The target is Immunity protein 8 from Bacillota, or possibly one domain of it.

Target sequence: MVVPVLKATHTFFEPETEDDFCIAVVADIGVLNSDGADQFYFSVISPKAIIKELEDVKVLNGRGYLIVQKFNLDIVRKEINKILEDCIRPTWDEVAKAINRHLNWEYDNIQYETLEEAMARLNKDN

Starting nanobody, numbered sequentially along the chain: QVQLVETGGGLVQAGGSLRLSCATSGFNLDDHWVGWYRQAPGKERELVASIFGSRFTEYADSVKGRFTISRDNAKNTISLEMNSLKPDDTAVYYCNIIVSSLGREENWGQGTQVTVSS

The two are predicted to dock like this:
């Protein structure tokens, strides 16, 4: 069984307003006792920011968000660890897909070729 | 395949303006933070502006008040309006999904050169 571990969290900007923000966060998640990690990204968002976004869109899908009153990476890390507890699988790809139900895996759907195009590419390489 | 193509760079005098454009394909703009990065010779690539959703924008302190990022989902484009340009803004500008700026060279486009003369 492959056990995912949170190795680091990264932000690029600080919230300017204590209670009105939407901040990109990237989590480095890898295998317990191994080097390396894949990146999983998501938005940490306040209730006021949700209300403002809903003025512009009719629906805000909750996947890829962590909703908090104040920006605090300790709270974010604790929630990520709760998610990871339910993502233990036989292979890394299965672990990453399980995490991807909550957080955006950097390799999810990055390949936009059709199945037919993918099979043609593989046949040419053979 | 994710594709991001940068255009709109050029040579301008200090105090001038440019508008960069990023044509995107192969991913849904609604699901991703997208940013403009720049890399000056001998320096690391840095994120200068990012956008998510309809209104969530962030800017590096060095460009706040001078640069404006925007997006047009119907055209799958991200724009960077650059005003009051300074020689220190000289760099190759890239757009990309905000995932990792480290070691993911296959995910970067060719960029667009911006040169600001004094």
């Amino acid at each position: 069984m492959v056990v995912p571990v949170l190795k680091a969290t990264h932000t690029f900007f600080e919230p300017e307003t204590e209670d009105d923000f939407c901040i990109a966060v990237v989590a480095d998640i890898g295998v317990l006792n191994s080097d390396g990690a894949d990146q999983f990204y998501f938005s940490v968002i306040s209730p006021k920011a949700i209300i403002k976004e809903l003025e512009d869109v009719k629906v805000l899908n909750g996947r890829g968000y962590l909703i908090v009153q104040k920006f605090n990476l300790d709270i974010v890390r604790k929630e990520i660890n709760k998610i990871l507890e339910d993502c233990i699988r036989p292979t890394w790809d299965e672990v990453a897909k399980a995490i991807n139900r909550h957080l955006n895996w950097e390799y999810d759907n990055i390949q936009y070729e059709t199945l037919e195009e993918a099979m043609a590419r593989l046949n040419k390489d053979n | 395949q994710v594709q991001l193509v940068e255009t709109g760079g050029g040579l301008v005098q200090a105090g001038g303006s440019l508008r960069l454009s990023c044509a995107t394909s192969g991913f849904n703009l609604d699901d991703h933070w997208v940013g403009w990065y720049r890399q000056a010779p001998g320096k690391e690539r840095e994120l200068v502006a990012s956008i998510f959703g309809s209104r969530f924008t962030e800017y590096a302190d060095s460009v706040k008040g001078r640069f404006t990022i925007s997006r047009d989902n119907a055209k799958n484009t991200i724009s960077l309006e650059m005003n009051s340009l300074k020689p220190d803004d000289t760099a190759v500008y890239y757009c990309n999904i905000i995932v990792s700026s480290l070691g993911r060279e296959e995910n970067w486009g060719q960029g667009t050169q911006v040169t600001v003369s004094s």

All structures and binding changes here are computational predictions, not measurements.

## Mutant 1: F52K

I'm tempted to drop F52K from the panel. Would that mean missing a better binder?

Prediction: Yes, keep it. It is expected to bind better and becomes the current lead.

In the binder's CDR2 loop, Phe52 rests against target Tyr65. Lysine preserves that contact and adds a hydrogen bond to target Ser43, while binder Phe56 also reaches Tyr65. A long hydrocarbon stem with a polar tip may suit this spot because it can both pack and bond.

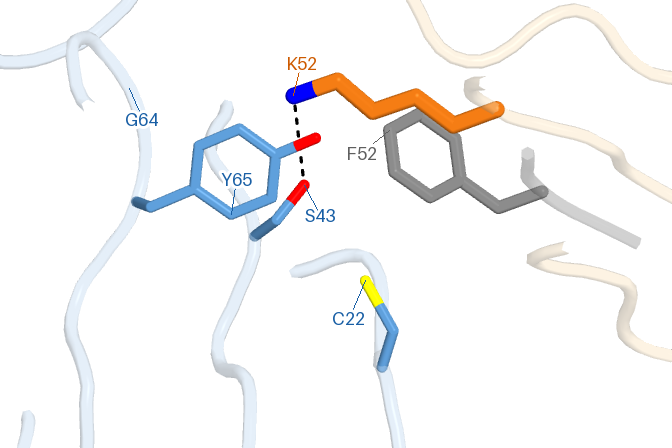
F52K beside target Ser43 and Tyr65, with the old side chain gray, the new one orange and target residues blue. These views use one predicted model apiece and draw its polar contacts as dashes; a bond that most other predictions lack is treated as absent in the text.

## Mutant 2: G26D, S54D, V99I

Do G26D, S54D and V99I loosen the binder's hold on the target?

Prediction: Yes, the modelled hold is far weaker.

Binder Ser54, in CDR2, hydrogen-bonds to target Glu53 and Asp56. Aspartate loses those bonds and puts a negative charge beside Asp56, making repulsion a likely contributor. Binder position 26 has no lasting contact either way, while Ile99 in CDR3 touches more of the target than valine does.

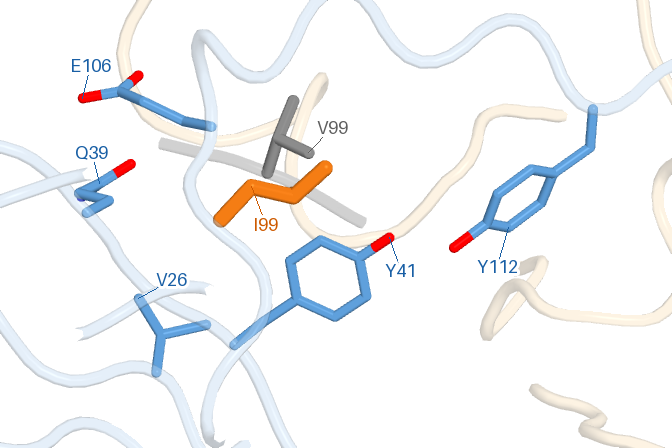
V99I among target Val26, Gln39, Tyr41 and Glu106.

## Mutant 3: S50G, R55K, Y59N

Suppose S50G, R55K and Y59N were present. Would this be a poorer binder?

Prediction: Yes, it is computed to be poorer than the current lead.

All three sit in CDR2. Like arginine, binder Lys55 forms salt bridges with target Glu55 and Asp56, and binder positions 50 and 59 only graze target Phe13 before and after. However, the nanobody shifts, bringing its Glu58 near target Glu16. That pairing of negative charges may contribute to the loss.

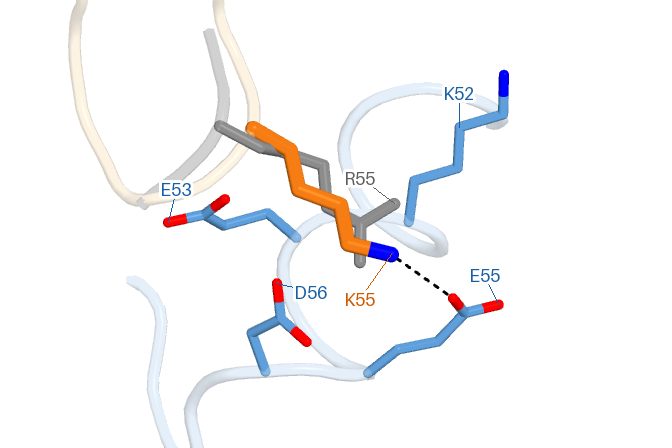
R55K beside target Lys52, Glu53, Glu55 and Asp56.

## Mutant 4: R55S, F56I, S100H

Would skipping R55S, F56I and S100H mean missing a better binder?

Prediction: No, drop them. Computed binding declines sharply.

The binder's Phe56 ring nestles among target Cys22, Ile45, Ala49, Glu53 and Tyr65, whereas the smaller isoleucine reaches only Cys22 and Glu53. Binder Ser55 trades arginine's salt bridges for a hydrogen bond to target Glu53, and His100 in CDR3 loses serine's bonds to target Gln39. Any of these losses could matter.

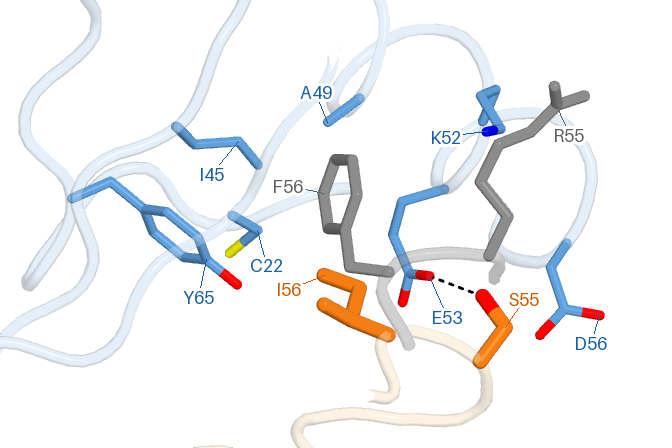
F56I and R55S near target Cys22, Ile45, Ala49, Glu53 and Tyr65.

## Mutant 5: E58N

Does E58N reduce how well the binder holds on?

Prediction: No, the predicted hold becomes firmer, and E58N joins F52K in the current lead.

Glu58 in CDR2 lies against target Phe13 and Ile23, and asparagine keeps only Phe13. As the binder resettles, its Ser50 also meets Phe13 and its Val99 reaches target Glu106. Removing a negative charge plausibly helps, since Glu58 approaches target Glu16 in some earlier structures.

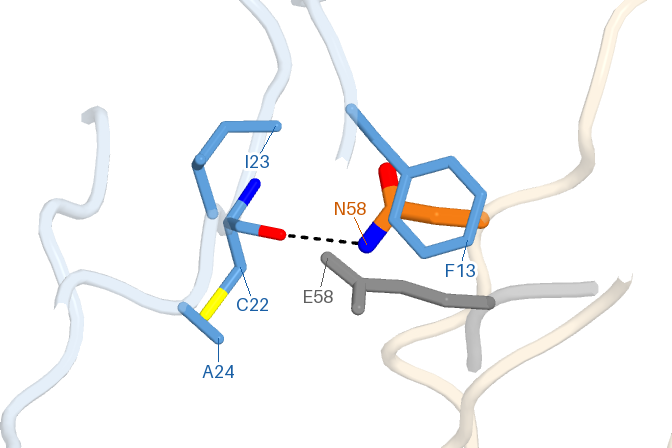
E58N beside target Phe13 and Ile23.

## Mutant 6: D31N, N58Q

With D31N and N58Q in place, would the nanobody bind less well?

Prediction: Yes, it is expected to be a poorer binder.

Glutamine at binder position 58 still touches target Phe13, but binder Ser50 loses that ring, and binder Phe56 loses target Tyr65. The longer amide may unsettle its neighbors. D31N, in CDR1, also removes a faint contact with target Tyr41, so the cause remains uncertain.

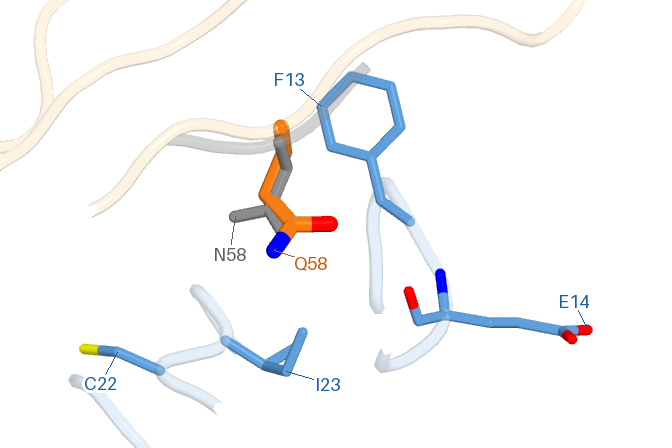
N58Q near target Phe13, Glu14 and Ile23.

## Mutant 7: V99I

If I leave out V99I on its own, do I miss a better binder?

Prediction: No, modelled binding is about the same, so valine stays.

Binder Val99 contacts target Tyr41 and Glu106. Isoleucine keeps Tyr41 and exchanges Glu106 for the hydrophobic Phe12, Ala24 and Val26. That looks attractive, and the contacts don't explain the lack of gain. The result does suggest that V99I is not the main problem in mutant 2.

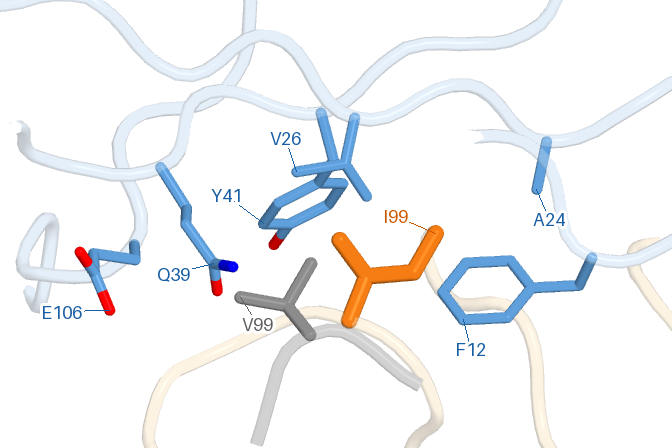
V99I among target Phe12, Ala24, Val26 and Tyr41.

## Mutant 8: R55N, L102G

Do R55N and L102G weaken the binder's grip?

Prediction: No, the computed grip is essentially unaffected, and the current lead stands.

Binder Asn55 replaces arginine's salt bridges with hydrogen bonds to target Glu53 and Asp56, while neighboring Ser54 loses its side-chain bonds to that pair. A neutral donor can apparently stand in for a positive charge here. Position 102 in CDR3 has no stable target contact as leucine or glycine.

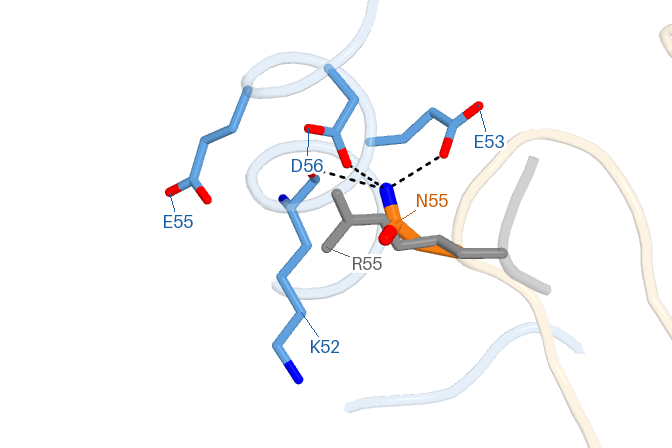
R55N beside target Glu53, Glu55 and Asp56.

## Mutant 9: Y59F, V99I, R104V

Suppose the binder carried Y59F, V99I and R104V. Would it be poorer?

Prediction: No, it is expected to be about as good. None of the three is carried forward.

Binder Ile99 again spreads over target Phe12, Ala24 and Val26, and position 59 stays peripheral. Replacing Arg104 in CDR3 removes a hydrogen bond to target Tyr112, while binder His32 loses target Tyr41. These changes may offset each other or simply matter little.

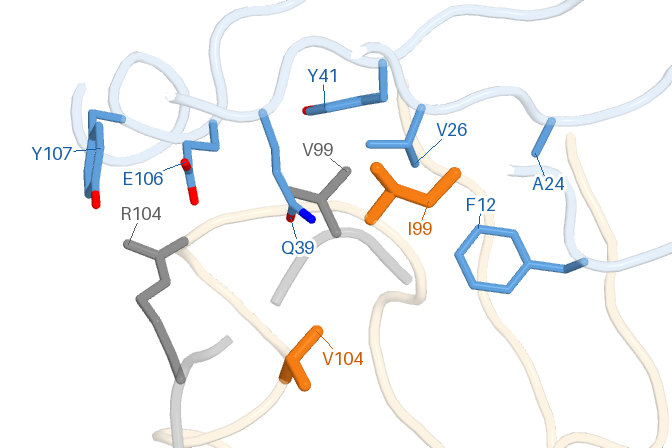
V99I and R104V with target Phe12, Val26, Tyr41, Glu106 and Tyr107.

## Mutant 10: N58L, L102S

Would passing over N58L and L102S cost me a better binder?

Prediction: No, leave them out. Predicted binding declines.

Binder Leu58 touches target Phe13 and Glu16, while Ser102 only brushes the target. The nanobody moves, and its Ser50 and Phe56 lose target Phe13 and Tyr65 respectively, as in mutant 6. This hints that a small polar residue fits position 58 better, although neither mutant changes it alone.

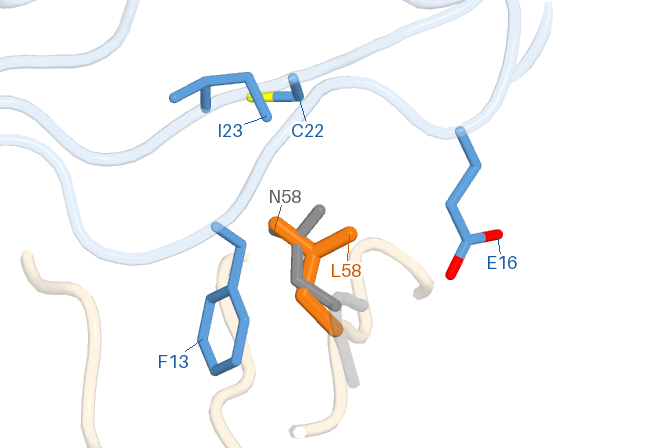
N58L beside target Phe13 and Glu16.

## Mutant 11: F56R

Does F56R lessen the binder's hold?

Prediction: Yes, the modelled hold is greatly reduced.

Arginine gains a salt bridge to target Glu53 and a hydrogen bond to Tyr65, but gives up phenylalanine's packing against target Ile45 and Ala49. The binder shifts, and its Ser54 loses its hydrogen bonds to the target. New polar contacts seem a poor substitute for a ring covering this partly hydrophobic patch.

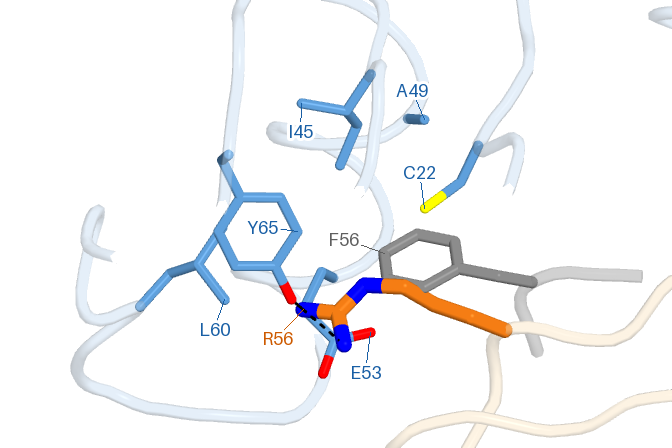
F56R among target Cys22, Ile45, Ala49, Glu53 and Tyr65.

## Mutant 12: S54L, I98L

If S54L and I98L were present, would binding suffer?

Prediction: No, it is computed to improve, and both mutations enter the current lead.

Binder Leu54 keeps the backbone hydrogen bond to target Glu53 and swaps serine's side-chain bonds for packing against Asp56 and Val57. Next door, binder Phe56 reaches target Leu60. Position 98 in CDR3 contacts target Phe12 with either side chain. Fuller coverage of the target helix may explain the gain, but the two mutations aren't separated.

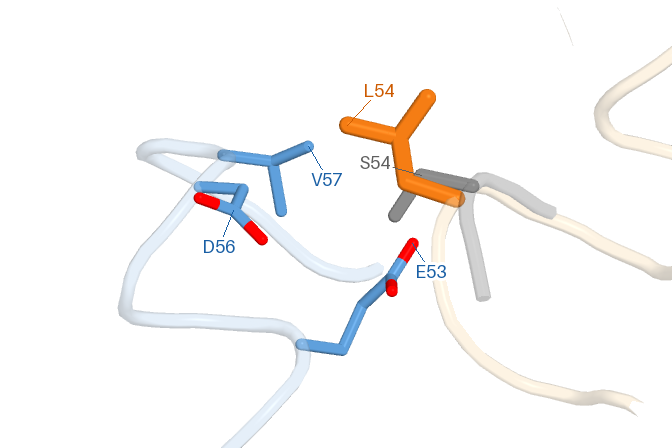
S54L beside target Glu53, Asp56 and Val57.

## Mutant 13: R55W, F56Y, S100A

I'm tempted to drop R55W, F56Y and S100A. Would I miss a better binder?

Prediction: No, drop them. Expected binding is far worse.

Binder Trp55 cannot make arginine's salt bridges. Binder Tyr56 hydrogen-bonds to target Glu53 and the Ala49 backbone but loses Leu60 and Tyr65, while Ala100 leaves target Tyr41 for His10 and Val26. The nanobody repositions, perhaps to accommodate the added bulk in CDR2.

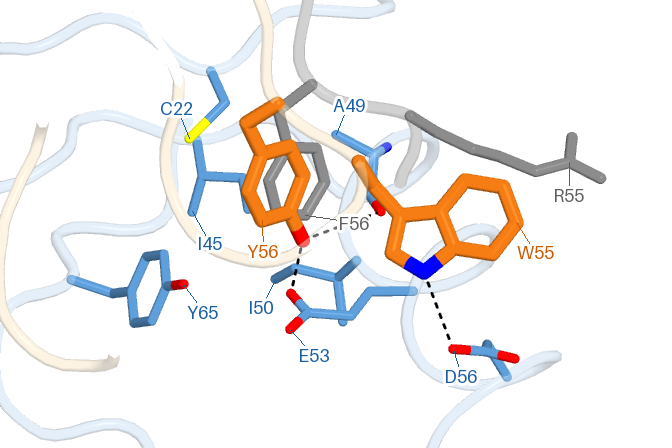
F56Y and R55W near target Ala49, Glu53, Asp56 and Tyr65.

## Mutant 14: K52Q, R55I

Do K52Q and R55I make the binder hold on less firmly?

Prediction: Yes, the computed hold is much weaker.

The binder's Lys52 lies against target Tyr65, which glutamine hardly reaches. Binder Ile55 still touches the target's own Lys52 but loses the salt bridges to target Glu55 and Asp56, and the binder shifts. Since mutant 8 tolerates losing those bridges, the cause may lie at binder position 52 or in isoleucine's nonpolar side chain.

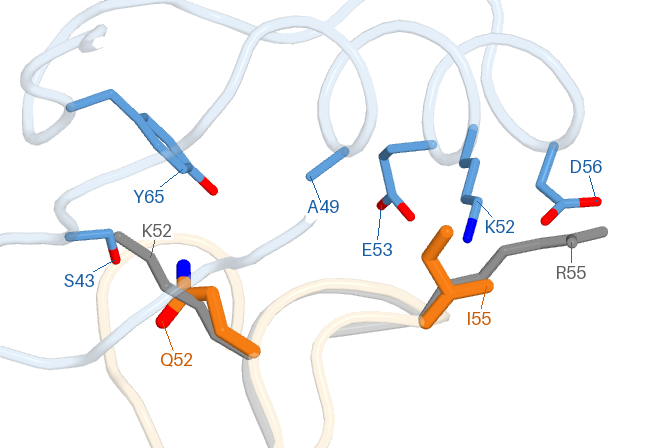
K52Q and R55I near target Ser43, Glu53, Asp56 and Tyr65, with the old binder laid onto the new pose.

## Mutant 15: L54W

Suppose L54W were present. Would this become a poorer binder?

Prediction: No, it is modelled as about equal, so leucine stays.

Binder Trp54 retains the backbone bond to target Glu53 and the contact with Asp56, and leans on Glu53 in place of Val57. The position seems to accept large uncharged side chains without rewarding extra size.

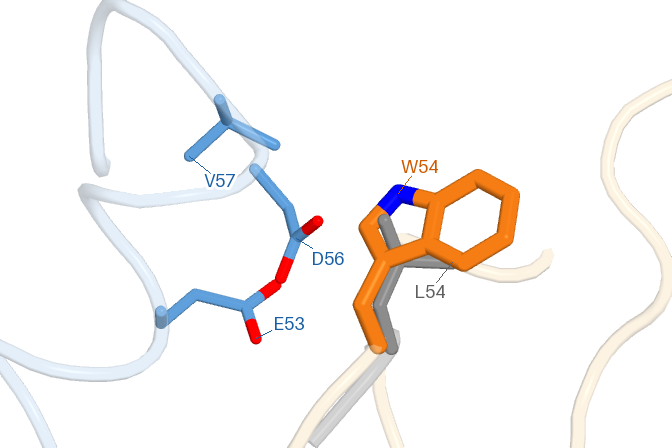
L54W beside target Glu53, Asp56 and Val57.

## Mutant 16: H32Y, R55H, S101F

Would setting aside H32Y, R55H and S101F mean missing a better binder?

Prediction: Yes, keep them. Predicted binding improves, making this the current lead.

Phe101 in CDR3 gives up serine's hydrogen bonds to the target Glu106 backbone, keeps Tyr107 and adds Ile110. Binder His55 replaces the salt bridges with a hydrogen bond to target Asp56 and packing against Glu53. Tyr32 in CDR1 only skims target Tyr41 and Asn109. The added hydrophobic contact is a plausible benefit, though no mutation can take sole credit.

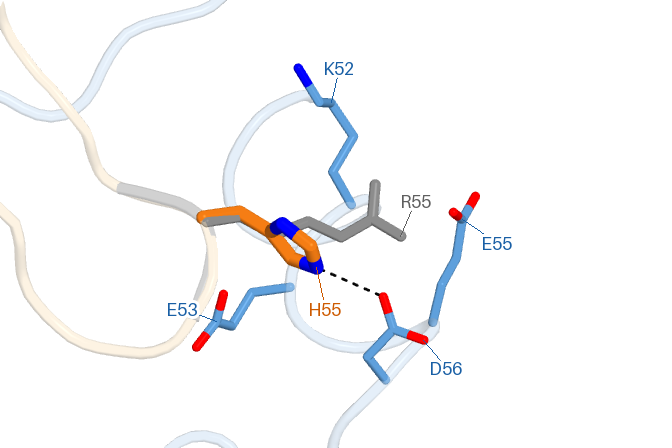
R55H beside target Glu53, Glu55 and Asp56.

## Mutant 17: K52F

Does K52F, which restores the starting residue, reduce the binder's hold?

Prediction: Yes, the modelled hold drops steeply, so lysine stays.

Phenylalanine still touches target Tyr65 but cannot make lysine's hydrogen bond to it. The binder moves, its Leu54 leaves target Asp56 and Val57, and its Phe56 loses target Leu60. Lysine may therefore help position the surrounding CDR2 residues.

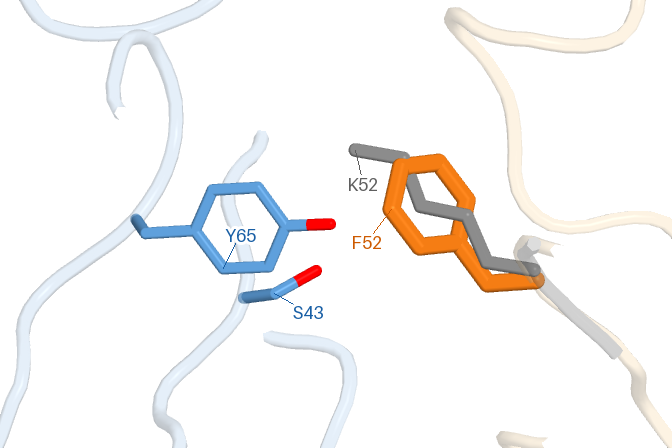
K52F beside target Ser43 and Tyr65.

## What this target wants

The best design is mutant 16, which carries H32Y, F52K, S54L, R55H, E58N, I98L and S101F. It is predicted to bind far better than the starting nanobody, with a confidently modelled interface.

Final sequence: QVQLVETGGGLVQAGGSLRLSCATSGFNLDDYWVGWYRQAPGKERELVASIKGLHFTNYADSVKGRFTISRDNAKNTISLEMNSLKPDDTAVYYCNILVSFLGREENWGQGTQVTVSS

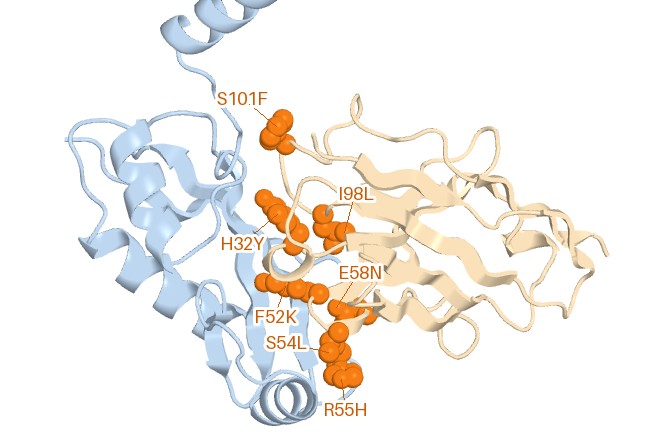
The final complex, with the target pale blue, the binder pale orange and side chains that differ from the start as orange spheres.

The predictions favor an interface centered on the binder's CDR2. Single mutations give the clearest support to lysine at 52 beside target Tyr65, phenylalanine at 56 over target Cys22, Ile45 and Ala49, and neutral asparagine at 58 against target Phe13. Less directly, they favor a sizeable uncharged residue at binder position 54 and a side chain at 55 able to bond with target Asp56.

Around that center, the favored binder uses Trp33 against target Cys22 and Ala24, and framework Leu47 against target Phe12 and Phe13, though neither is varied. Its CDR3 supplies hydrophobic side chains, with Leu98 and Val99 on target Phe12, and Phe101 on target Tyr107 and Ile110.

The predictions argue against replacing binder Lys52 or Phe56, and against acidic residues at binder position 58 and probably 54, both near acidic target residues. They also caution against adding a contact when it pulls the rest of CDR2 out of place.